Target, molybdenum cofactor biosynthesis protein MoaB from Acidilobales: MARFALVVTSDSVYYGNKKDEITPIVEDMIKNSNHELNFKTIVKNDKDEILNAVNNAIKFADIVLITGGTGISPNDISIDTVKPLARDTLPGFGEIHRAKSLNEVGYRAILSRATAFIIGRSIVAVSPGNPSAVKLSLEILIPIADHASEQLKGMKHK

Starting design, an 83-residue minibinder: DKVVEIPPKPIDVEALAEFLEKKGVKFLVEQIRKPDGTIILKVNVEGKEFEVADKNGEKIISASDLKDEFARELIEFVKEQQQ

This is the structural model for those sequences.
């Protein structure tokens, strides 16, 4: 059993100008797994809010999913905000995410900078913020979550 | 009365996470940042909801029943963090 956290980054969702379609998806997929969601938050697309959310989320979770801010716009700041916290990278998350996205969006998949980091004892994955991309992100993370959480704790590799 | 006010230290989120983990219960913490700068931690433990707010340097703990055993433990935990 692994612990998950969700950080939704969106000004429009935060201010109530857009319905949060992401949290229900994440809650449902984790509920139907052997894992738990232990932390969730919705933050503005703001460096300090994202940093605070990540620093708190990793205290509750083995796997943190940040949604949004992975494109090529100057306002896509999630990866650049989180990267300085990382002790290592986990680029395979983004590689698999882009490879599987080819079936839906074709070569536009290369416009996603989705990736994952290792921060403290947690994986922090940064996903595109649309519903299909979030579903794909969890389809990748849920099957490996038990093994990843054990490695992050160091208990089985002593 | 469903509110206990505790004088001022910021919420120690790491200590809260350790407290919840040591209890061995299923929990969900939702962090809500209001436009006025207030931070609320909504803590759900096995269907019981508790709120810890940090308002103007004061912590406010709300529960539907302040006599609940977990509510009392949470309040004592927060008070101990003031020392």

The site centers on a target strand running from Phe39 to Ile42, flanked by loop residues such as Asn38 and helical residues including Asn52, Asn56, Lys59 and Phe60. The binder's first strand pairs with it through the backbones of Val29 and Gln31, while its first helix rests against target Lys59 and Phe60. All structures and binding outcomes here are computed, not measured.

Mutated positions always belong to the binder, and the baseline is the best design so far.

## Round 1

With aspartate in place of Glu21 and tyrosine in place of Glu30, predicted affinity is essentially unchanged. The shorter Asp21 keeps the salt bridge to target Arg3. Tyr30 still lies against target Lys40 and also reaches Thr41, with no evident benefit. The starting design remains the baseline.

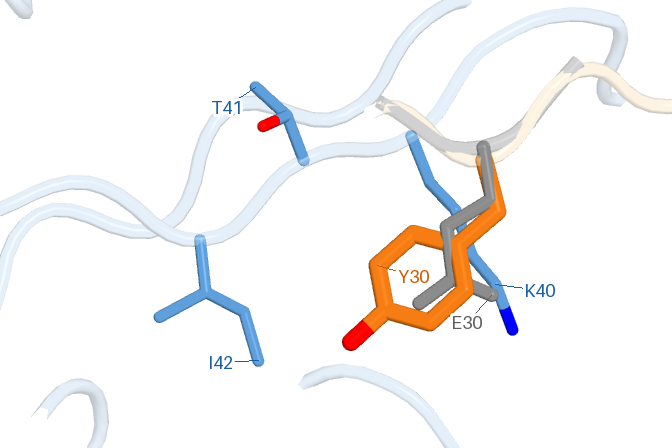
Tyrosine in place of Glu30 beside target Lys40, Thr41 and Ile42, with the old side chain gray, the new one orange and target residues blue. Throughout, dashed lines are the polar contacts of just the one model drawn; a bond that most other predictions lack is treated as absent in the text.

## Round 2

The sequence with alanine in place of Val13, methionine in place of Val29 and valine in place of Glu49 is predicted to bind more loosely. Ala13 only grazes target Asn56, Lys59 and Phe60, where valine packed, a plausible cost of the smaller side chain. Met29 retains the strand pairing and packing, and binder position 49 makes no lasting target contact. The baseline stands.

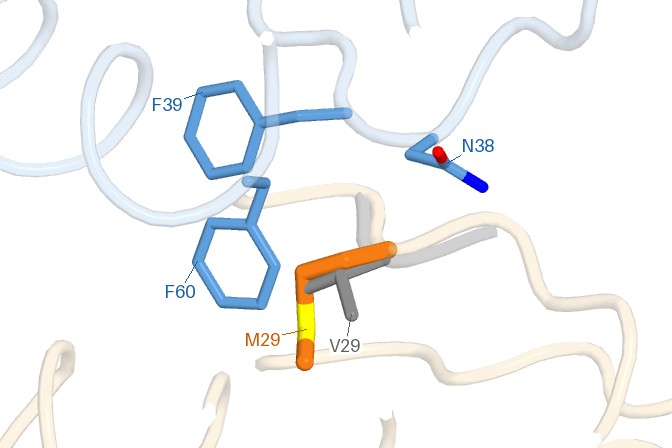
Methionine in place of Val29, with target Asn38, Phe39 and Phe60.

## Round 3

With histidine in place of Val13, tyrosine in place of Phe27 and glutamate in place of Pro35, modelled binding improves. His13 gives up target Lys59 but hydrogen-bonds to Asn56 while still packing on it and Phe60. Tyr27 keeps phenylalanine's contacts with target Asn38 and Phe60.

Whereas Pro35 merely brushed target Tyr14, Glu35 hydrogen-bonds to and packs against Tyr15 and forms a salt bridge with Lys44. Elsewhere, binder Leu16 now meets target Phe60, and binder Arg33 gains a salt bridge to Glu49 and packing on Asn52. The new polar pairings may explain the gain, though no mutation is isolated. All three enter the baseline.

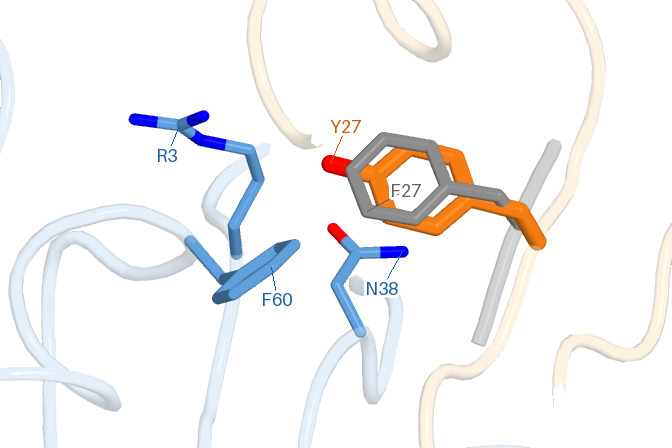
Tyrosine in place of Phe27, with target Arg3, Asn38 and Phe60.

## Round 4

Phenylalanine in place of Tyr27 and glutamine in place of Glu35 give lower predicted affinity than the baseline. Position 27 keeps its contacts. The uncharged Gln35 lies on target Tyr14 and Tyr15 without the hydrogen bond or the Lys44 salt bridge, and binder Arg33 loses its Glu49 salt bridge and Asn52 packing. These losses are a likely cause, and neither mutation is kept.

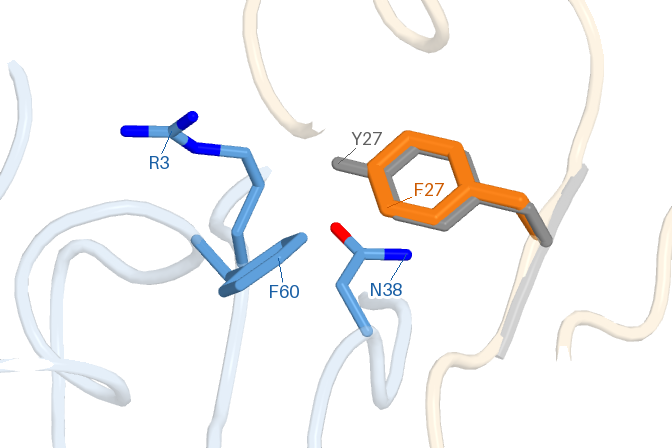
Phenylalanine in place of Tyr27, with target Arg3, Asn38 and Phe60.

## Round 5

Engineered into the baseline, proline in place of Glu5 and valine in place of His13 loosen computed binding. Position 5 has no stable target contact. Val13 regains target Lys59 but cannot hydrogen-bond to Asn56 through its side chain, and binder Leu16 leaves Phe60. Histidine may suit this partly polar, partly aromatic patch better, although the proline could also contribute. Both are dropped.

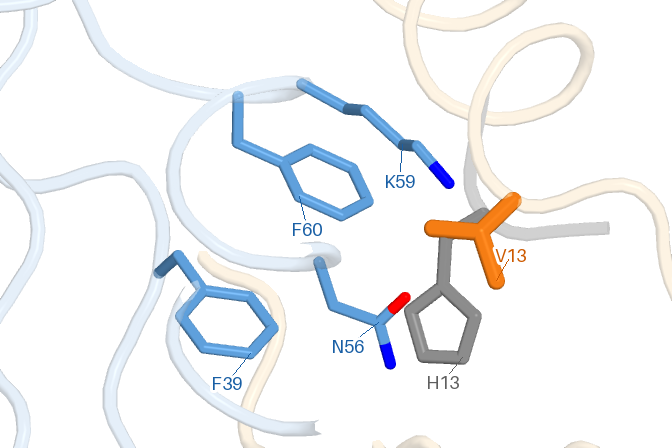
Valine in place of His13, with target Phe39, Asn56, Lys59 and Phe60.

## Round 6

Adding phenylalanine in place of Glu14 and arginine in place of Glu35 is expected to weaken binding. Phe14 still touches target Lys59, without the baseline's salt bridge. Arg35 retains only packing on target Tyr15 and brings a positive charge toward Lys44, where glutamate supplied a complementary one. That reversal is a plausible penalty, and the baseline holds.

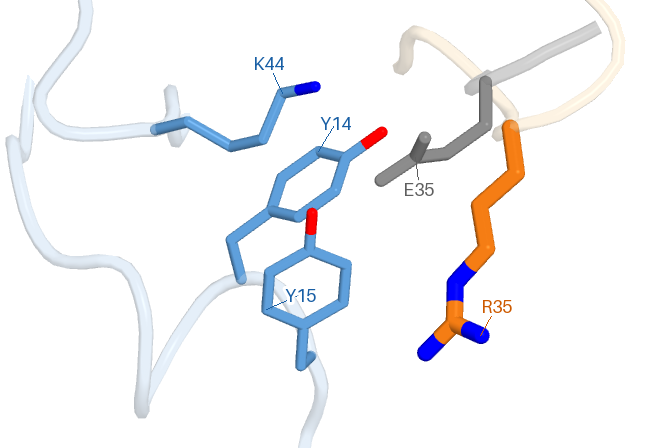
Arginine in place of Glu35, with target Tyr14, Tyr15 and Lys44.

## Round 7

With leucine in place of Glu14, proline in place of Arg33 and leucine in place of Glu35, predicted affinity is reduced. Leu14 packs on target Lys59 and Leu35 on Tyr14 and Tyr15, but neither can pair charges. Pro33 keeps the backbone hydrogen bond to target Tyr14 while losing Glu49 and Asn52. Nonpolar packing apparently does not replace the polar network around positions 33 and 35, and none is retained.

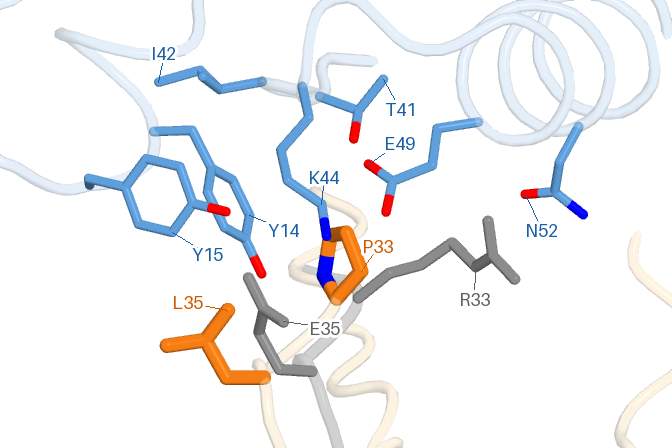
Proline in place of Arg33 and leucine in place of Glu35, with target Tyr14, Tyr15, Thr41, Ile42, Lys44, Glu49 and Asn52.

## Round 8

The sequence with alanine in place of Tyr27, arginine in place of Glu30 and aspartate in place of Arg33 binds more loosely in the model. Ala27 loses target Phe60 and the backbone hydrogen bond to Asn38. Arg30 still packs on target Lys40, now with a like charge, and Asp33 offers an acid where arginine paired with target Glu49. The binder's Glu21–Arg3 salt bridge and Gln31–Asn52 hydrogen bond also disappear. Any of these could contribute, and the baseline is unchanged.

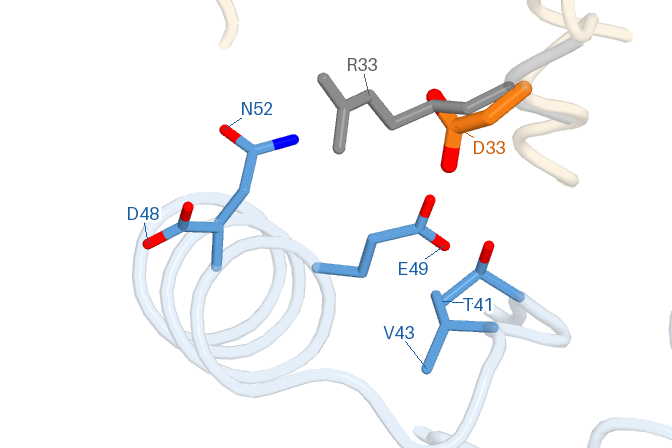
Aspartate in place of Arg33, with target Thr41, Val43, Asp48, Glu49 and Asn52.

## Round 9

With alanine in place of Leu16 and tryptophan in place of Tyr27, predicted binding deteriorates sharply. Ala16 no longer reaches target Phe60, and binder Arg33 loses its packing on Asn52. Trp27 keeps tyrosine's contacts with target Asn38 and Phe60. Thinner hydrophobic cover over Phe60 may be responsible, as may poor accommodation of the larger ring. Both are discarded.

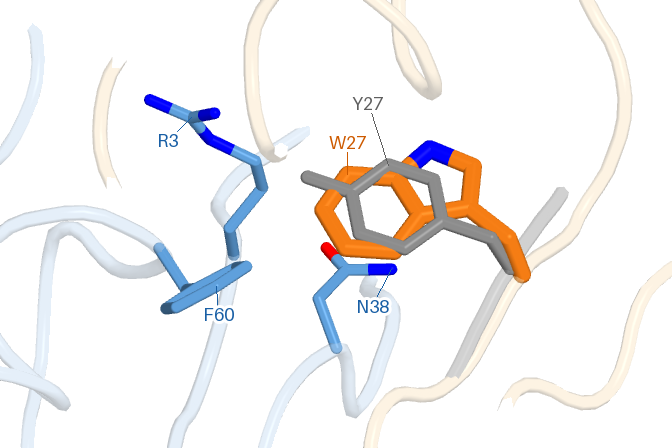
Tryptophan in place of Tyr27, with target Arg3, Asn38 and Phe60.

## Round 10

Proline in place of Glu14, phenylalanine in place of Tyr27 and aspartate in place of Glu30 give far lower computed affinity. Pro14 touches target Lys59 without a salt bridge, Asp30 gains one with Lys40, and Phe27 keeps its contacts. Binder Arg33 again stops packing on target Asn52. These shifts hardly explain so large a drop, but proline may distort the first helix. The baseline stays.

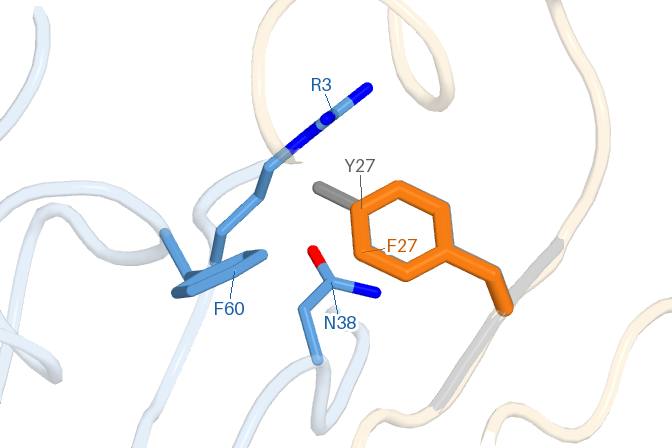
Phenylalanine in place of Tyr27, with target Arg3, Asn38 and Phe60.

## Round 11

Engineered into the baseline, glutamine in place of Glu14 and isoleucine in place of Val43 tighten predicted binding. Gln14 packs on target Lys59 without the salt bridge, and position 43, in the second strand, has no persistent target contact. The contacts do not explain the gain. They do suggest that this salt bridge is dispensable and was not the main problem in rounds 6, 7 and 10. Both mutations join the baseline.

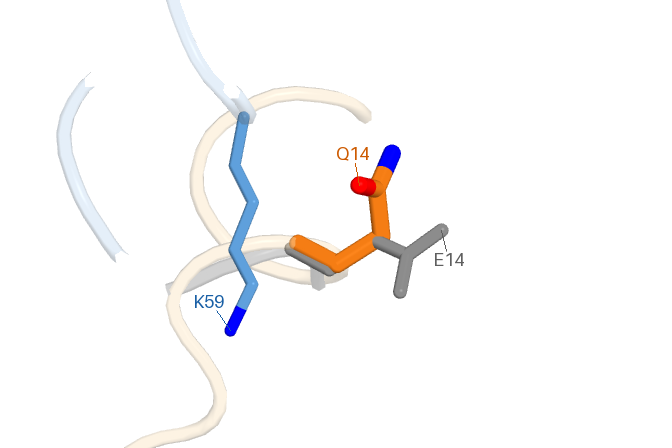
Glutamine in place of Glu14, with target Lys59.

## Round 12

Adding arginine in place of Ile6, glutamine in place of Asp54 and methionine in place of Phe77 is expected to make binding weaker. None of these positions contacts the target consistently, and binder Glu35 even gains a backbone hydrogen bond to target Tyr14. An effect on the binder's own fold is possible. None is carried forward.

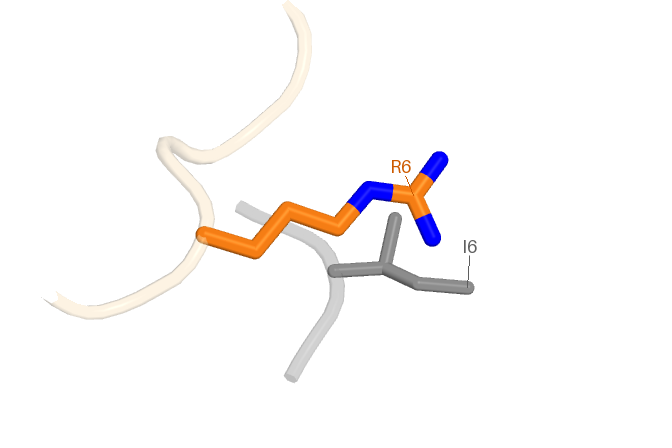
Arginine in place of Ile6, with the old binder laid onto the new pose and no target residue close enough to draw.

## Round 13

With methionine in place of Asp1 and methionine in place of Phe77, modelled affinity is reduced. Neither position engages the target, so contacts give no explanation. The mutation shared with round 12 hints that Phe77, in the second helix, supports the fold, but it is never tested alone. The baseline holds.

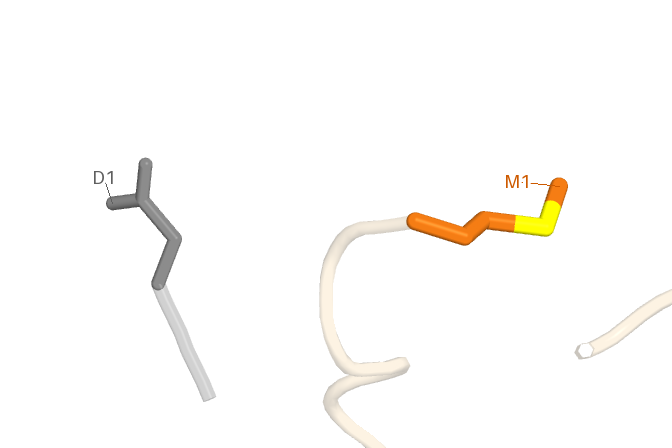
Methionine in place of Asp1, with the old binder laid onto the new pose and no target residue close enough to draw.

## Round 14

The sequence with leucine in place of Glu21, lysine in place of Glu30 and serine in place of Arg33 is predicted to bind far more loosely. Leu21 loses the salt bridge to target Arg3 and scarcely touches it. Ser33 keeps its backbone hydrogen bond to target Tyr14 but reaches neither Glu49 nor Asn52. Lys30 places a positive charge against target Lys40. Losing two charge pairs while adding a possible repulsion could account for the large drop, and all three are rejected.

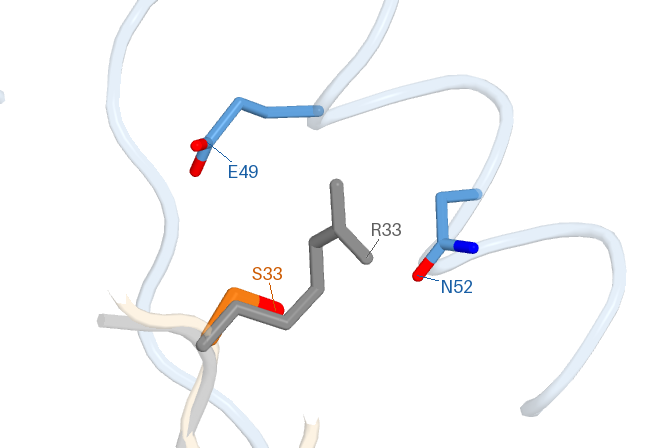
Serine in place of Arg33, with target Glu49 and Asn52.

## Round 15

With phenylalanine in place of Tyr27 and tyrosine in place of Leu28, computed binding deteriorates. Phe27 keeps its packing but here loses the backbone hydrogen bond to target Asn38. Tyr28 touches target Leu37, Asn38 and Lys40 but, unlike leucine, misses Phe39. The bulkier ring may disturb the strand's fit, despite a new salt bridge from binder Glu30 to target Lys40. Neither is kept.

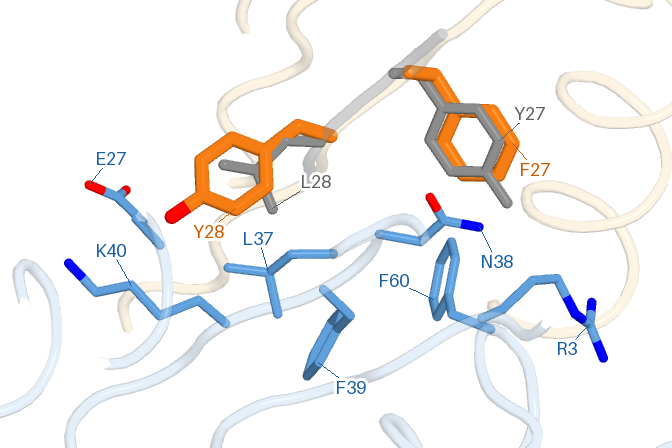
Tyrosine in place of Leu28 and phenylalanine in place of Tyr27, with target Arg3, Glu27, Leu37, Asn38, Phe39, Lys40 and Phe60.

## Round 16

Arginine in place of Ile6, glutamate in place of Asn44 and lysine in place of Glu46 give a predicted affinity similar to the baseline's. None makes a lasting target contact. Arg6 is tolerated here, which points tentatively to the other two mutations in round 12. The baseline is retained.

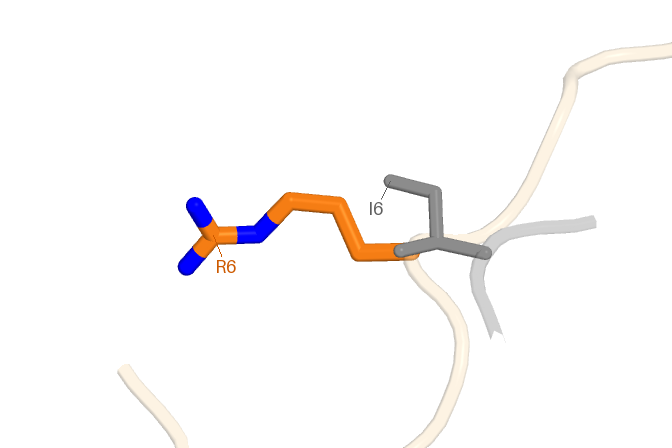
Arginine in place of Ile6, with no target residue close enough to draw.

## Final design and target preferences

The best design comes from round 11 and carries His13, Gln14, Tyr27, Glu35 and Ile43. It is predicted to bind far better than the start, with a confidently modelled interface.

Final sequence: DKVVEIPPKPIDHQALAEFLEKKGVKYLVEQIRKEDGTIILKINVEGKEFEVADKNGEKIISASDLKDEFARELIEFVKEQQQ

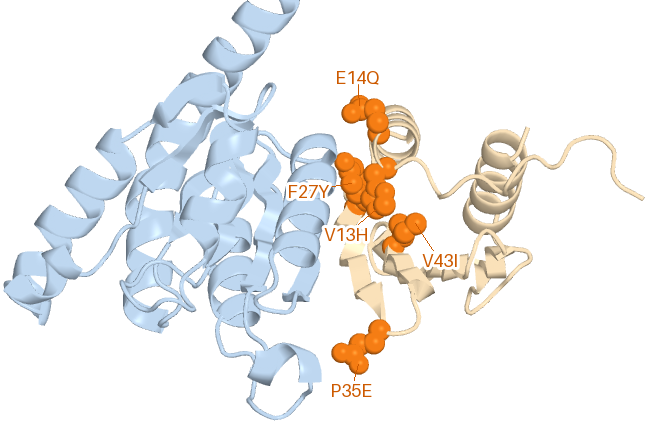
The final complex, with the target pale blue, the binder pale orange and side chains that differ from the start shown as orange spheres.

The predictions favor a binder strand that pairs with target Asn38 and Lys40 through Val29 and Gln31, with Leu28 packed alongside and Gln31 also hydrogen-bonding to Asn52 and Asn56. Target Phe60 is best covered by binder His13, Leu16, Ala17, Tyr27 and Val29. Every variant that replaces Tyr27 fares worse, although always alongside other mutations.

Around this core, the predictions favor an acid at binder position 21 for target Arg3, arginine at 33 for Glu49 and Asn52, and glutamate at 35 for Tyr15 and Lys44. Neutral glutamine suffices at 14, opposite target Lys59.

They disfavor alanine at 13, 16 or 27, proline at 14, positive charge at 30 or 35, and loss of Arg33 or Phe77. Because mutations are always tested in combination, each of these preferences remains an inference.